Engineer: The target is ferrous iron transport protein A from Verrucomicrobiales: MPPALADHRDSGNAMTLNQVKAGCDVQIRVLSGPSCDRLRDLGFCEELRIRKISDGRNLICSICGTRMAISRELADQVFVCPVG
The starting antibody Fv, numbered sequentially along each chain, is: VH: EVKLHQSGAELVNPGASVKISCKAPGYTLTDVIIEWVKQRPGHGLEWIGEIDPGSGDINYNEKFKDKATFTADTSSNTAYMQLSSLTSDDSAVYYCAKDSVMYWGQGTTVTVSS VL: DIELTQSPSSMYASLGERVTITCKASQDIKKHLNWFQQKPGKSPKTLIYHADLLEDGVPSRFSGSGSGQDYSLIISSLEFEDMGIYYCLQDYGDAYTFGGGTKLELK

In silico complex, binder last:
């Protein structure tokens, strides 16, 4: 189906926020998973540029100048591309 | 590239406490999560827990919650682990690490005398 | 806690041989698995993160693979400097756990 083929391009080149090294700037390509509404409530949205700051039991990122900690499970639902 | 730098080796008496420091030059401590790891011959590597100095959140491995205490001093850019009520089982090399144990300090050898 | 069963516990291999070390998790850890090398007297060094991503500065003869519960570290052509102990770590669960280690020695 054409819509599914159009979405294939984004999936093929994107990595999850967990796969990004700390210190990298990335751009959100798609939110995909059971917690997308929760991610949107936290301020995550497509095309937003964010910086991954650190990893631990939670992932720390900077979004619009604000530091935010999200779980590994939430971070697996944020698909990004490097921007630098 | 910038390594975590730990305090030097400790020789201590049973029943005492020891406090190990971990400095993160080149980073603001509130931008890192610091992990602590124990290594003993014959026991491999054991995750003690982690501290997020930015939020104050601390997560201990249940095995170590009565042994280890984590603190952080953001003004000196230093994280600490205190080990209490030392026994010979506490003799080990202790590491600090960051970014889900991706980058390791040089280790601190603690020897509990008999 | 999530158990990691690392195999083998020790092995001998010749220079130029392909070496495979495995790590099996007690549950799906969704590729949240790292591989480390530790040489005598030194702290561990990260080789592979997130199951299959090569850390900067690590030779390309190292690679990782796997998903779910089953993961592997591969050295495509063993070199003298590759001797040491290799560990896997899962950072998915509430407590991080390490595999038991694999001591790699030259024949």
């Amino acid at each position: 189906m054409p819509p599914a083929l159009a979405d294939h391009r984004d999936s093929g080149n994107a990595m999850t926020l967990n796969q990004v090294k700390a210190g990298c700037d990335v751009q959100i390509r798609v939110l995909s998973g059971p917690s997308c509404d929760r991610l949107r409530d936290l301020g995550f949205c497509e095309e937003l540029r964010i910086r991954k700051i650190s990893d631990g039991r939670n992932l720390i990122c900077s979004i619009c100048g604000t530091r935010m900690a999200i779980s590994r499970e939430l971070a697996d639902q944020v698909f990004v591309c490097p921007v630098g | 590239e910038v390594k975590l730098h730990q305090s030097g080796a400790e020789l201590v008496n049973p029943g005492a406490s020891v406090k190990i420091s971990c400095k993160a030059p080149g980073y603001t401590l509130t931008d890192v999560i610091i992990e602590w790891v124990k290594q003993r011959p014959g026991h491999g590597l054991e995750w003690i827990g982690e501290i997020d100095p930015g939020s104050g959140d601390i997560n201990y491995n249940e095995k170590f919650k009565d042994k280890a205490t984590f603190t952080a001093d953001t003004s000196s850019n230093t994280a600490y682990m205190q080990l209490s009520s030392l026994t010979s089982d506490d003799s080990a090399v202790y590491y600090c690490a960051k970014d889900s144990v991706m980058y390791w300090g040089q280790g601190t050898t603690v020897t509990v005398s008999s | 806690d999530i158990e990691l069963t690392q195999s083998p516990s020790s092995m001998y291999a010749s220079l130029g041989e392909r070496v495979t070390i495995t790590c099996k998790a007690s549950q799906d850890i969704k590729k949240h698995l790292n591989w480390f090398q530790q040489k005598p007297g030194k702290s561990p060094k990260t080789l592979i993160y997130h199951a299959d991503l090569l850390e900067d500065g690590v030779p390309s003869r190292f690679s990782g693979s796997g998903s779910g519960q089953d993961y592997s570290l591969i050295i495509s052509s063993l070199e003298f400097e590759d001797m040491g102990i290799y560990y896997c770590l899962q950072d998915y669960g509430d407590a991080y756990t390490f595999g038991g280690g694999t001591k790699l020695e030259l024949k």

Analyst: All structures and outcomes here are computed, not measured, with each effect coming from a comparison of predicted interfaces.

Engineer: What does heavy-chain D31Q + light-chain D91G do?

Analyst: This design is predicted to bind much more weakly. Originally, heavy-chain D31 rests against target I53, and light-chain D91 forms a salt bridge with R72 on a target helix. Glycine cannot supply that charge, a plausible cost, but the mutant's placement is too uncertain to separate the mutations.

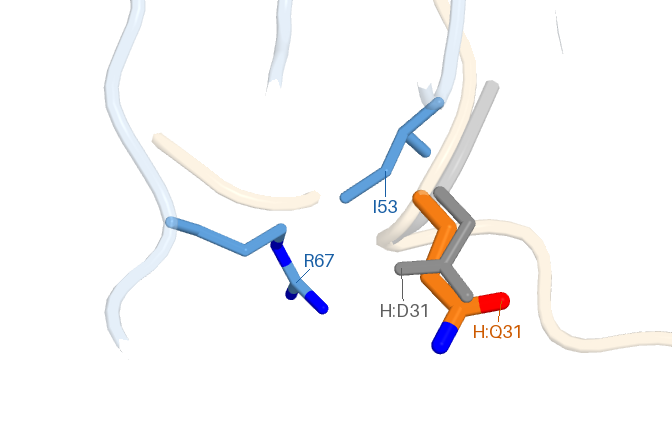
Heavy-chain D31Q, laid onto the earlier pose near target I53 and R67, with the old side chain gray, the new one orange and target residues blue. The close-ups each come from a single predicted structure, whose polar contacts are dashed; some don't hold up in repeat predictions, and the text doesn't count them.

Engineer: How about heavy-chain I33Y + E50Q?

Analyst: A large weakening of binding is predicted, with no reliable pose. Heavy-chain I33 lies against target D55, G56 and I60, while E50 hydrogen-bonds to the backbone of target R57. Tyrosine may crowd this spot, and glutamine removes a negative charge beside an arginine.

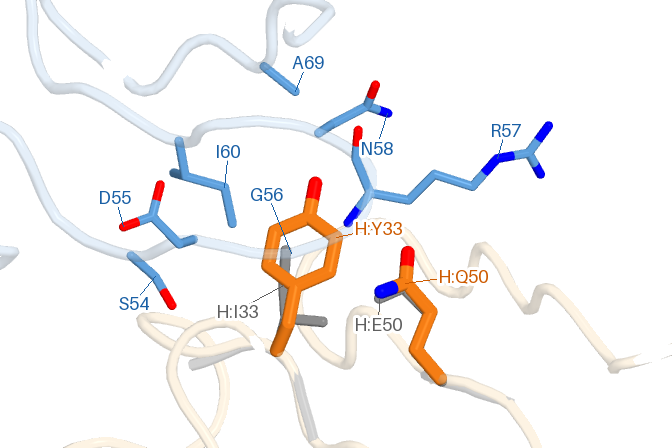
Heavy-chain I33Y + E50Q, laid onto the earlier pose near target D55, G56, R57 and I60.

Engineer: And heavy-chain Y103F + light-chain H50I?

Analyst: The pair is predicted to weaken binding. Heavy-chain Y103 only grazes target K21, and light-chain H50 leans on target Q19. Both replacements give up polar groups beside a polar loop, but their own contacts cannot be modelled with confidence.

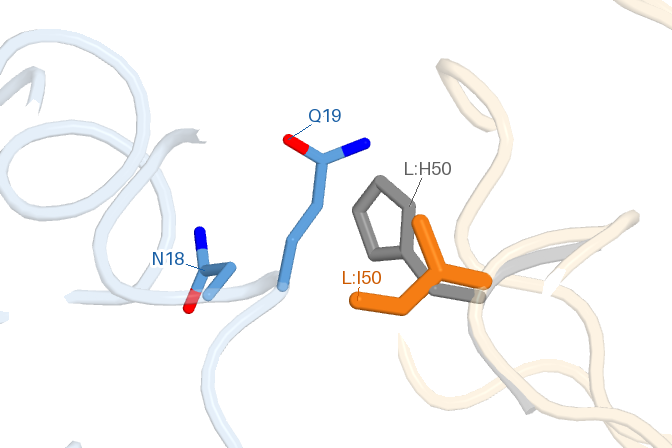
Light-chain H50I, laid onto the earlier pose near target N18 and Q19.

Engineer: What happens with heavy-chain I33V + S100D?

Analyst: Predicted binding is far weaker, and the pose is uncertain. Heavy-chain S100, in CDR-H3, hydrogen-bonds to target R72 and the backbone of target D55 and G56. Aspartate may fit poorly there and repel D55, though the shorter valine could also contribute.

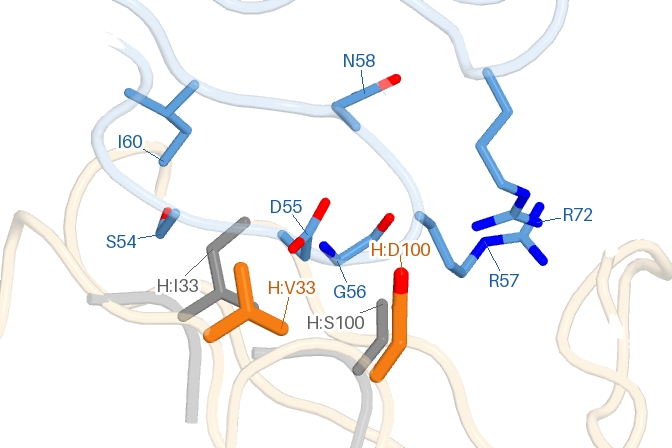
Heavy-chain S100D + I33V near target D55, G56, I60 and R72.

Engineer: What about light-chain E55Q + Y96F?

Analyst: It is predicted to bind more weakly, so the starting design remains the running best. Glutamine removes the charge that light-chain E55 pairs with target K21. Phenylalanine removes the hydroxyl that light-chain Y96 offers to the backbone of target G56 and R57. With no dependable pose, either could be responsible.

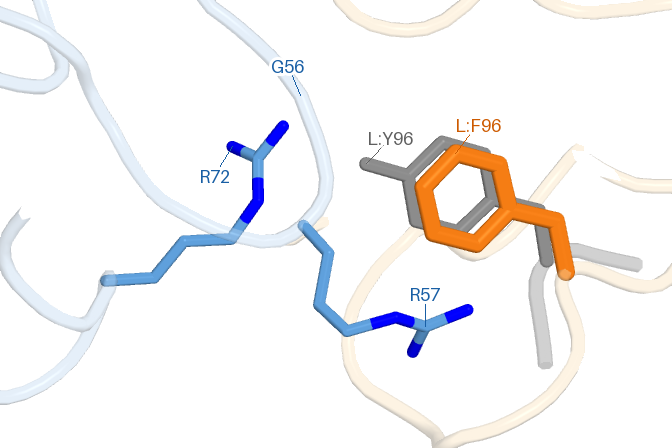
Light-chain Y96F near target G56, R57 and R72.

Engineer: How does heavy-chain I33T + N59Q fare?

Analyst: This pair is predicted to strengthen binding and becomes the running best. Heavy-chain T33 still touches target G56 but gives up isoleucine's contacts with target D55 and I60. Heavy-chain Q59, like the asparagine, lies against target R57 and hydrogen-bonds to it. A small polar residue may suit the backbone near G56, but the contacts do not clearly explain the gain.

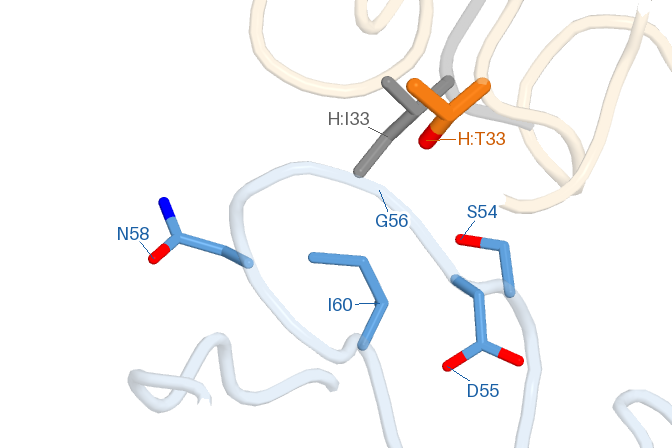
Heavy-chain I33T near target S54, D55, G56 and I60.

Engineer: On that background, what does light-chain H32E + L53Y do?

Analyst: It is predicted to bind much more weakly. Light-chain H32 touches target N18 and hydrogen-bonds to target D76. Glutamate instead bonds with N18 and forms a salt bridge with target R72, while light-chain residue 53 trades target Q19 for M15. Heavy-chain E50 gains a salt bridge with target R57 but loses its backbone bond there, and heavy-chain T30 loses its bond to target R67. The new charge pairs apparently cannot offset the rearrangement.

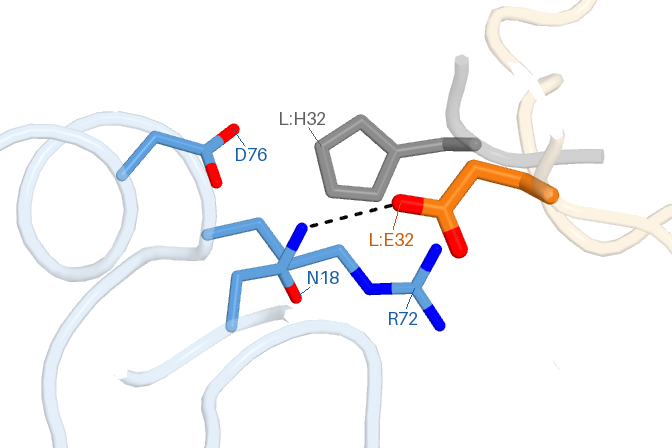
Light-chain H32E near target N18, R72 and D76.

Engineer: What about light-chain D94N + Y96F, both in CDR-L3?

Analyst: The design is predicted to bind more tightly, and both mutations join the running best. Light-chain N94 loses aspartate's salt bridge and backbone bond with target R57 and now just brushes it. Light-chain F96 gives up its hydrogen bonds but sits against target G56 and R57. Close ring contact may matter more here than the hydroxyl. Y96F also appeared in the weaker E55Q design, so its partner or background seems to matter.

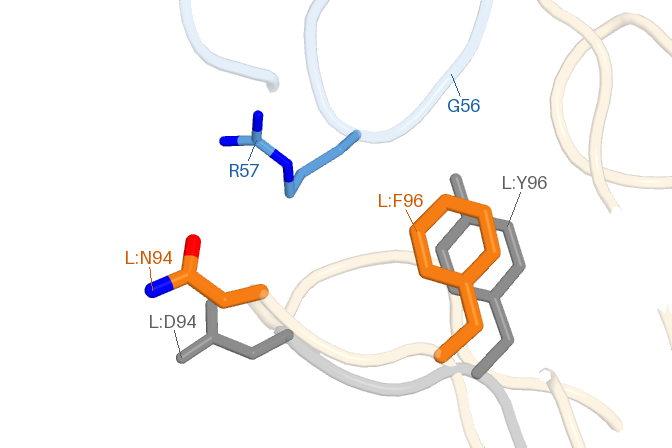
Light-chain Y96F + D94N beside target G56 and R57.

Engineer: And heavy-chain D99E + light-chain Y49K?

Analyst: Together they are predicted to weaken binding. Heavy-chain E99 keeps its hydrogen bond to the backbone of target D55 but brings its charge close to that aspartate, and heavy-chain S100 loses its backbone bond there. Light-chain K49 hardly reaches target K21, which the tyrosine lay against. Like charges may hurt at both sites, despite a new salt bridge between heavy-chain D31 and target R67.

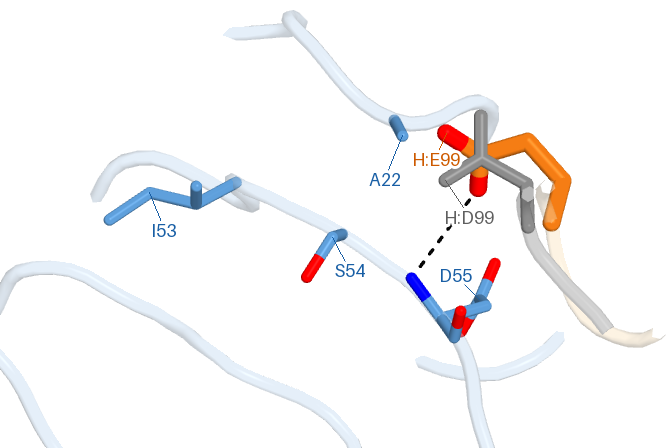
Heavy-chain D99E near target A22, I53, S54 and D55.

Engineer: What comes of heavy-chain D52L + Q59N?

Analyst: Weaker binding is predicted. Heavy-chain D52, in CDR-H2, forms a salt bridge with target R67, which leucine exchanges for nonpolar contact with target I60. Heavy-chain N59 hydrogen-bonds to target R57, where Q59 only touches it in the running best. The lost bridge is a plausible cause, though the reversion may contribute.

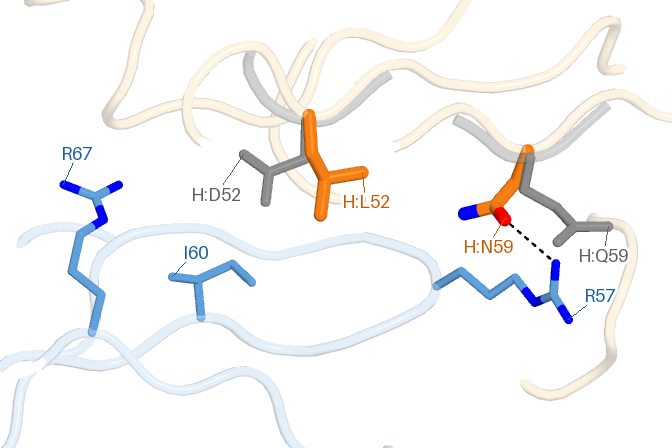
Heavy-chain D52L + Q59N near target R57, I60 and R67.

Engineer: How about heavy-chain D57N + light-chain F96D?

Analyst: This design is predicted to bind more weakly. Heavy-chain residue 57 has no lasting target contact before or after. Light-chain D96 gains a salt bridge with target R57, but the ring is gone, and heavy-chain T33 and E50 both lose contact with target G56. The ring may help seat this target loop in a way that charge cannot.

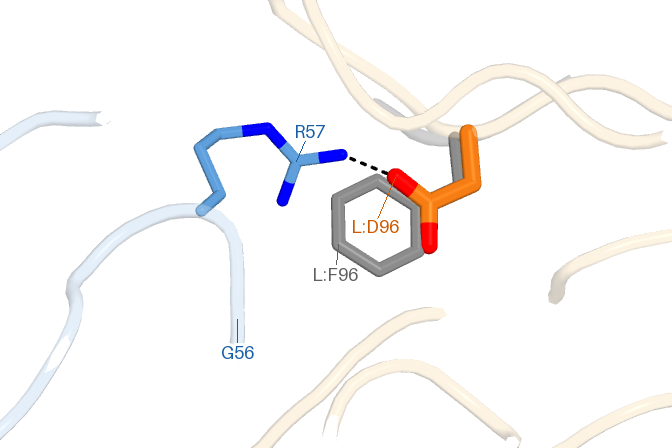
Light-chain F96D beside target G56 and R57.

Engineer: What does heavy-chain T30A + light-chain Y49I do?

Analyst: It is predicted to weaken binding sharply, and the antibody docks differently. The backbone of heavy-chain residue 30 bonds to target R38 instead of R67, and light-chain framework residue 49 moves from target K21 to R67. Losing the aromatic ring beside K21 may unsettle the original pose, but neither mutation is isolated.

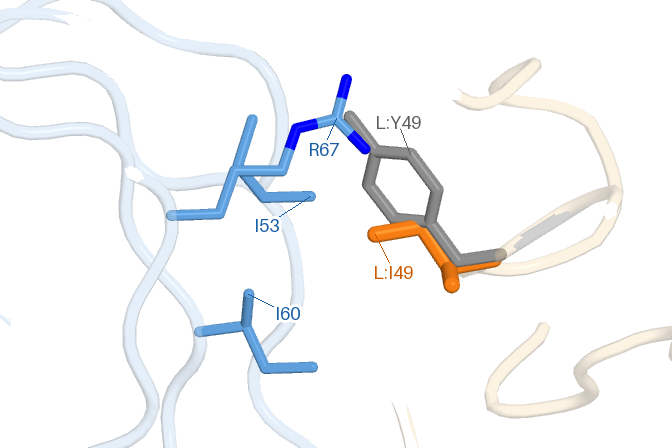
Light-chain Y49I near target I53, I60 and R67, with the old binder laid onto the new pose.

Engineer: And heavy-chain Y103F + light-chain H50S?

Analyst: Predicted binding is about unchanged, so the running best stays. Heavy-chain F103 loses a marginal contact with target K21, and light-chain S50 only skims target N18 and Q19. Y103F seems tolerable here, which casts suspicion on H50I in the earlier pairing, although the backgrounds differ.

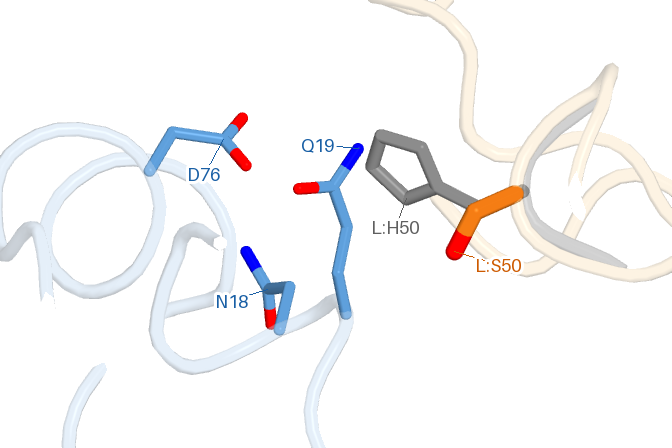
Light-chain H50S near target N18, Q19 and D76.

Engineer: What about light-chain H50L + F96Y?

Analyst: It is predicted to bind far more weakly. Light-chain L50 touches target N18 as well as Q19, and light-chain Y96 regains its hydrogen bonds to the backbone of target G56 and R57. These added contacts do not explain the drop. As with isoleucine, a greasy residue at light-chain 50 may suit the target's amides poorly, or the restored hydroxyl may be costly.

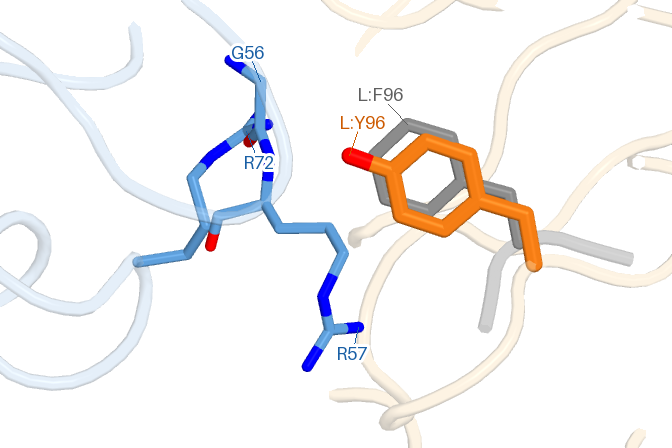
Light-chain F96Y near target G56, R57 and R72.

Engineer: How does light-chain Y49W + D52N fare?

Analyst: The pair is predicted to strengthen binding and is kept. Light-chain W49 spreads across target Q19, V20 and K21, where tyrosine met only K21. Light-chain residue 52 makes no steady target contact in either form. Heavy-chain Y103 now hydrogen-bonds to target K21, and light-chain H32 and H50 reach target R72 and N18, respectively. The broader ring is the likelier cause, though removing the charge at 52 may help indirectly.

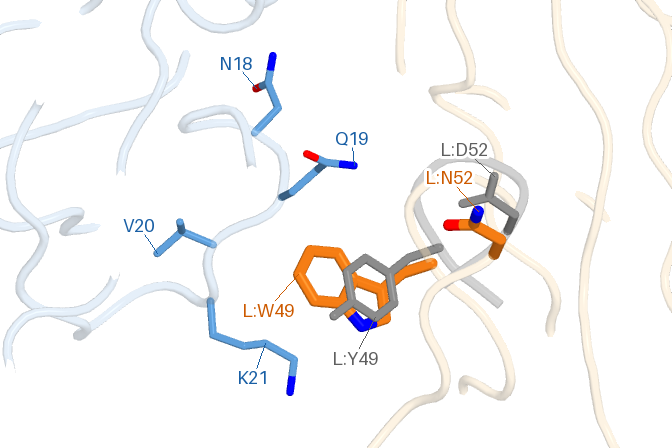
Light-chain Y49W + D52N near target N18, Q19, V20 and K21.

Engineer: Which design is best overall?

Analyst: That one, carrying heavy-chain I33T + N59Q and light-chain Y49W + D52N + D94N + Y96F. It has a confidently modelled interface and is predicted to bind much more tightly than the start. Its sequence is: VH: EVKLHQSGAELVNPGASVKISCKAPGYTLTDVTIEWVKQRPGHGLEWIGEIDPGSGDIQYNEKFKDKATFTADTSSNTAYMQLSSLTSDDSAVYYCAKDSVMYWGQGTTVTVSS VL: DIELTQSPSSMYASLGERVTITCKASQDIKKHLNWFQQKPGKSPKTLIWHANLLEDGVPSRFSGSGSGQDYSLIISSLEFEDMGIYYCLQDYGNAFTFGGGTKLELK

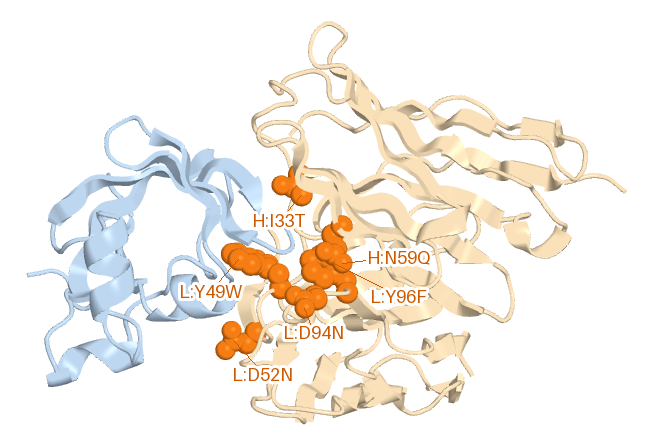
The final complex, with the target pale blue, the binder pale orange and side chains that differ from the start as orange spheres.

Engineer: What does this target want from a binder?

Analyst: Around target D55, G56 and R57, the predictions favor small polar residues at heavy-chain 33 and 100, glutamate at heavy-chain 50, glutamine at heavy-chain 59, and phenylalanine at light-chain 96 alongside asparagine at 94. Along the target's N18 to K21 loop, they favor a broad aromatic ring at light-chain 49, a polar residue at light-chain 50, and the acidic light-chain E55 and D56 facing K21. They also favor keeping light-chain D91 for target R72, light-chain H32 for target D76, and heavy-chain D31 and D52 on the side facing target R67.

Designs are predicted to do worse with negative charge pushed toward target D55, bulk at heavy-chain 33, lysine or isoleucine at light-chain 49, or a greasy residue at light-chain 50. An added salt bridge does not guarantee a predicted gain when it disturbs the surrounding fit. Because the mutations come in pairs, each single-position preference remains an inference.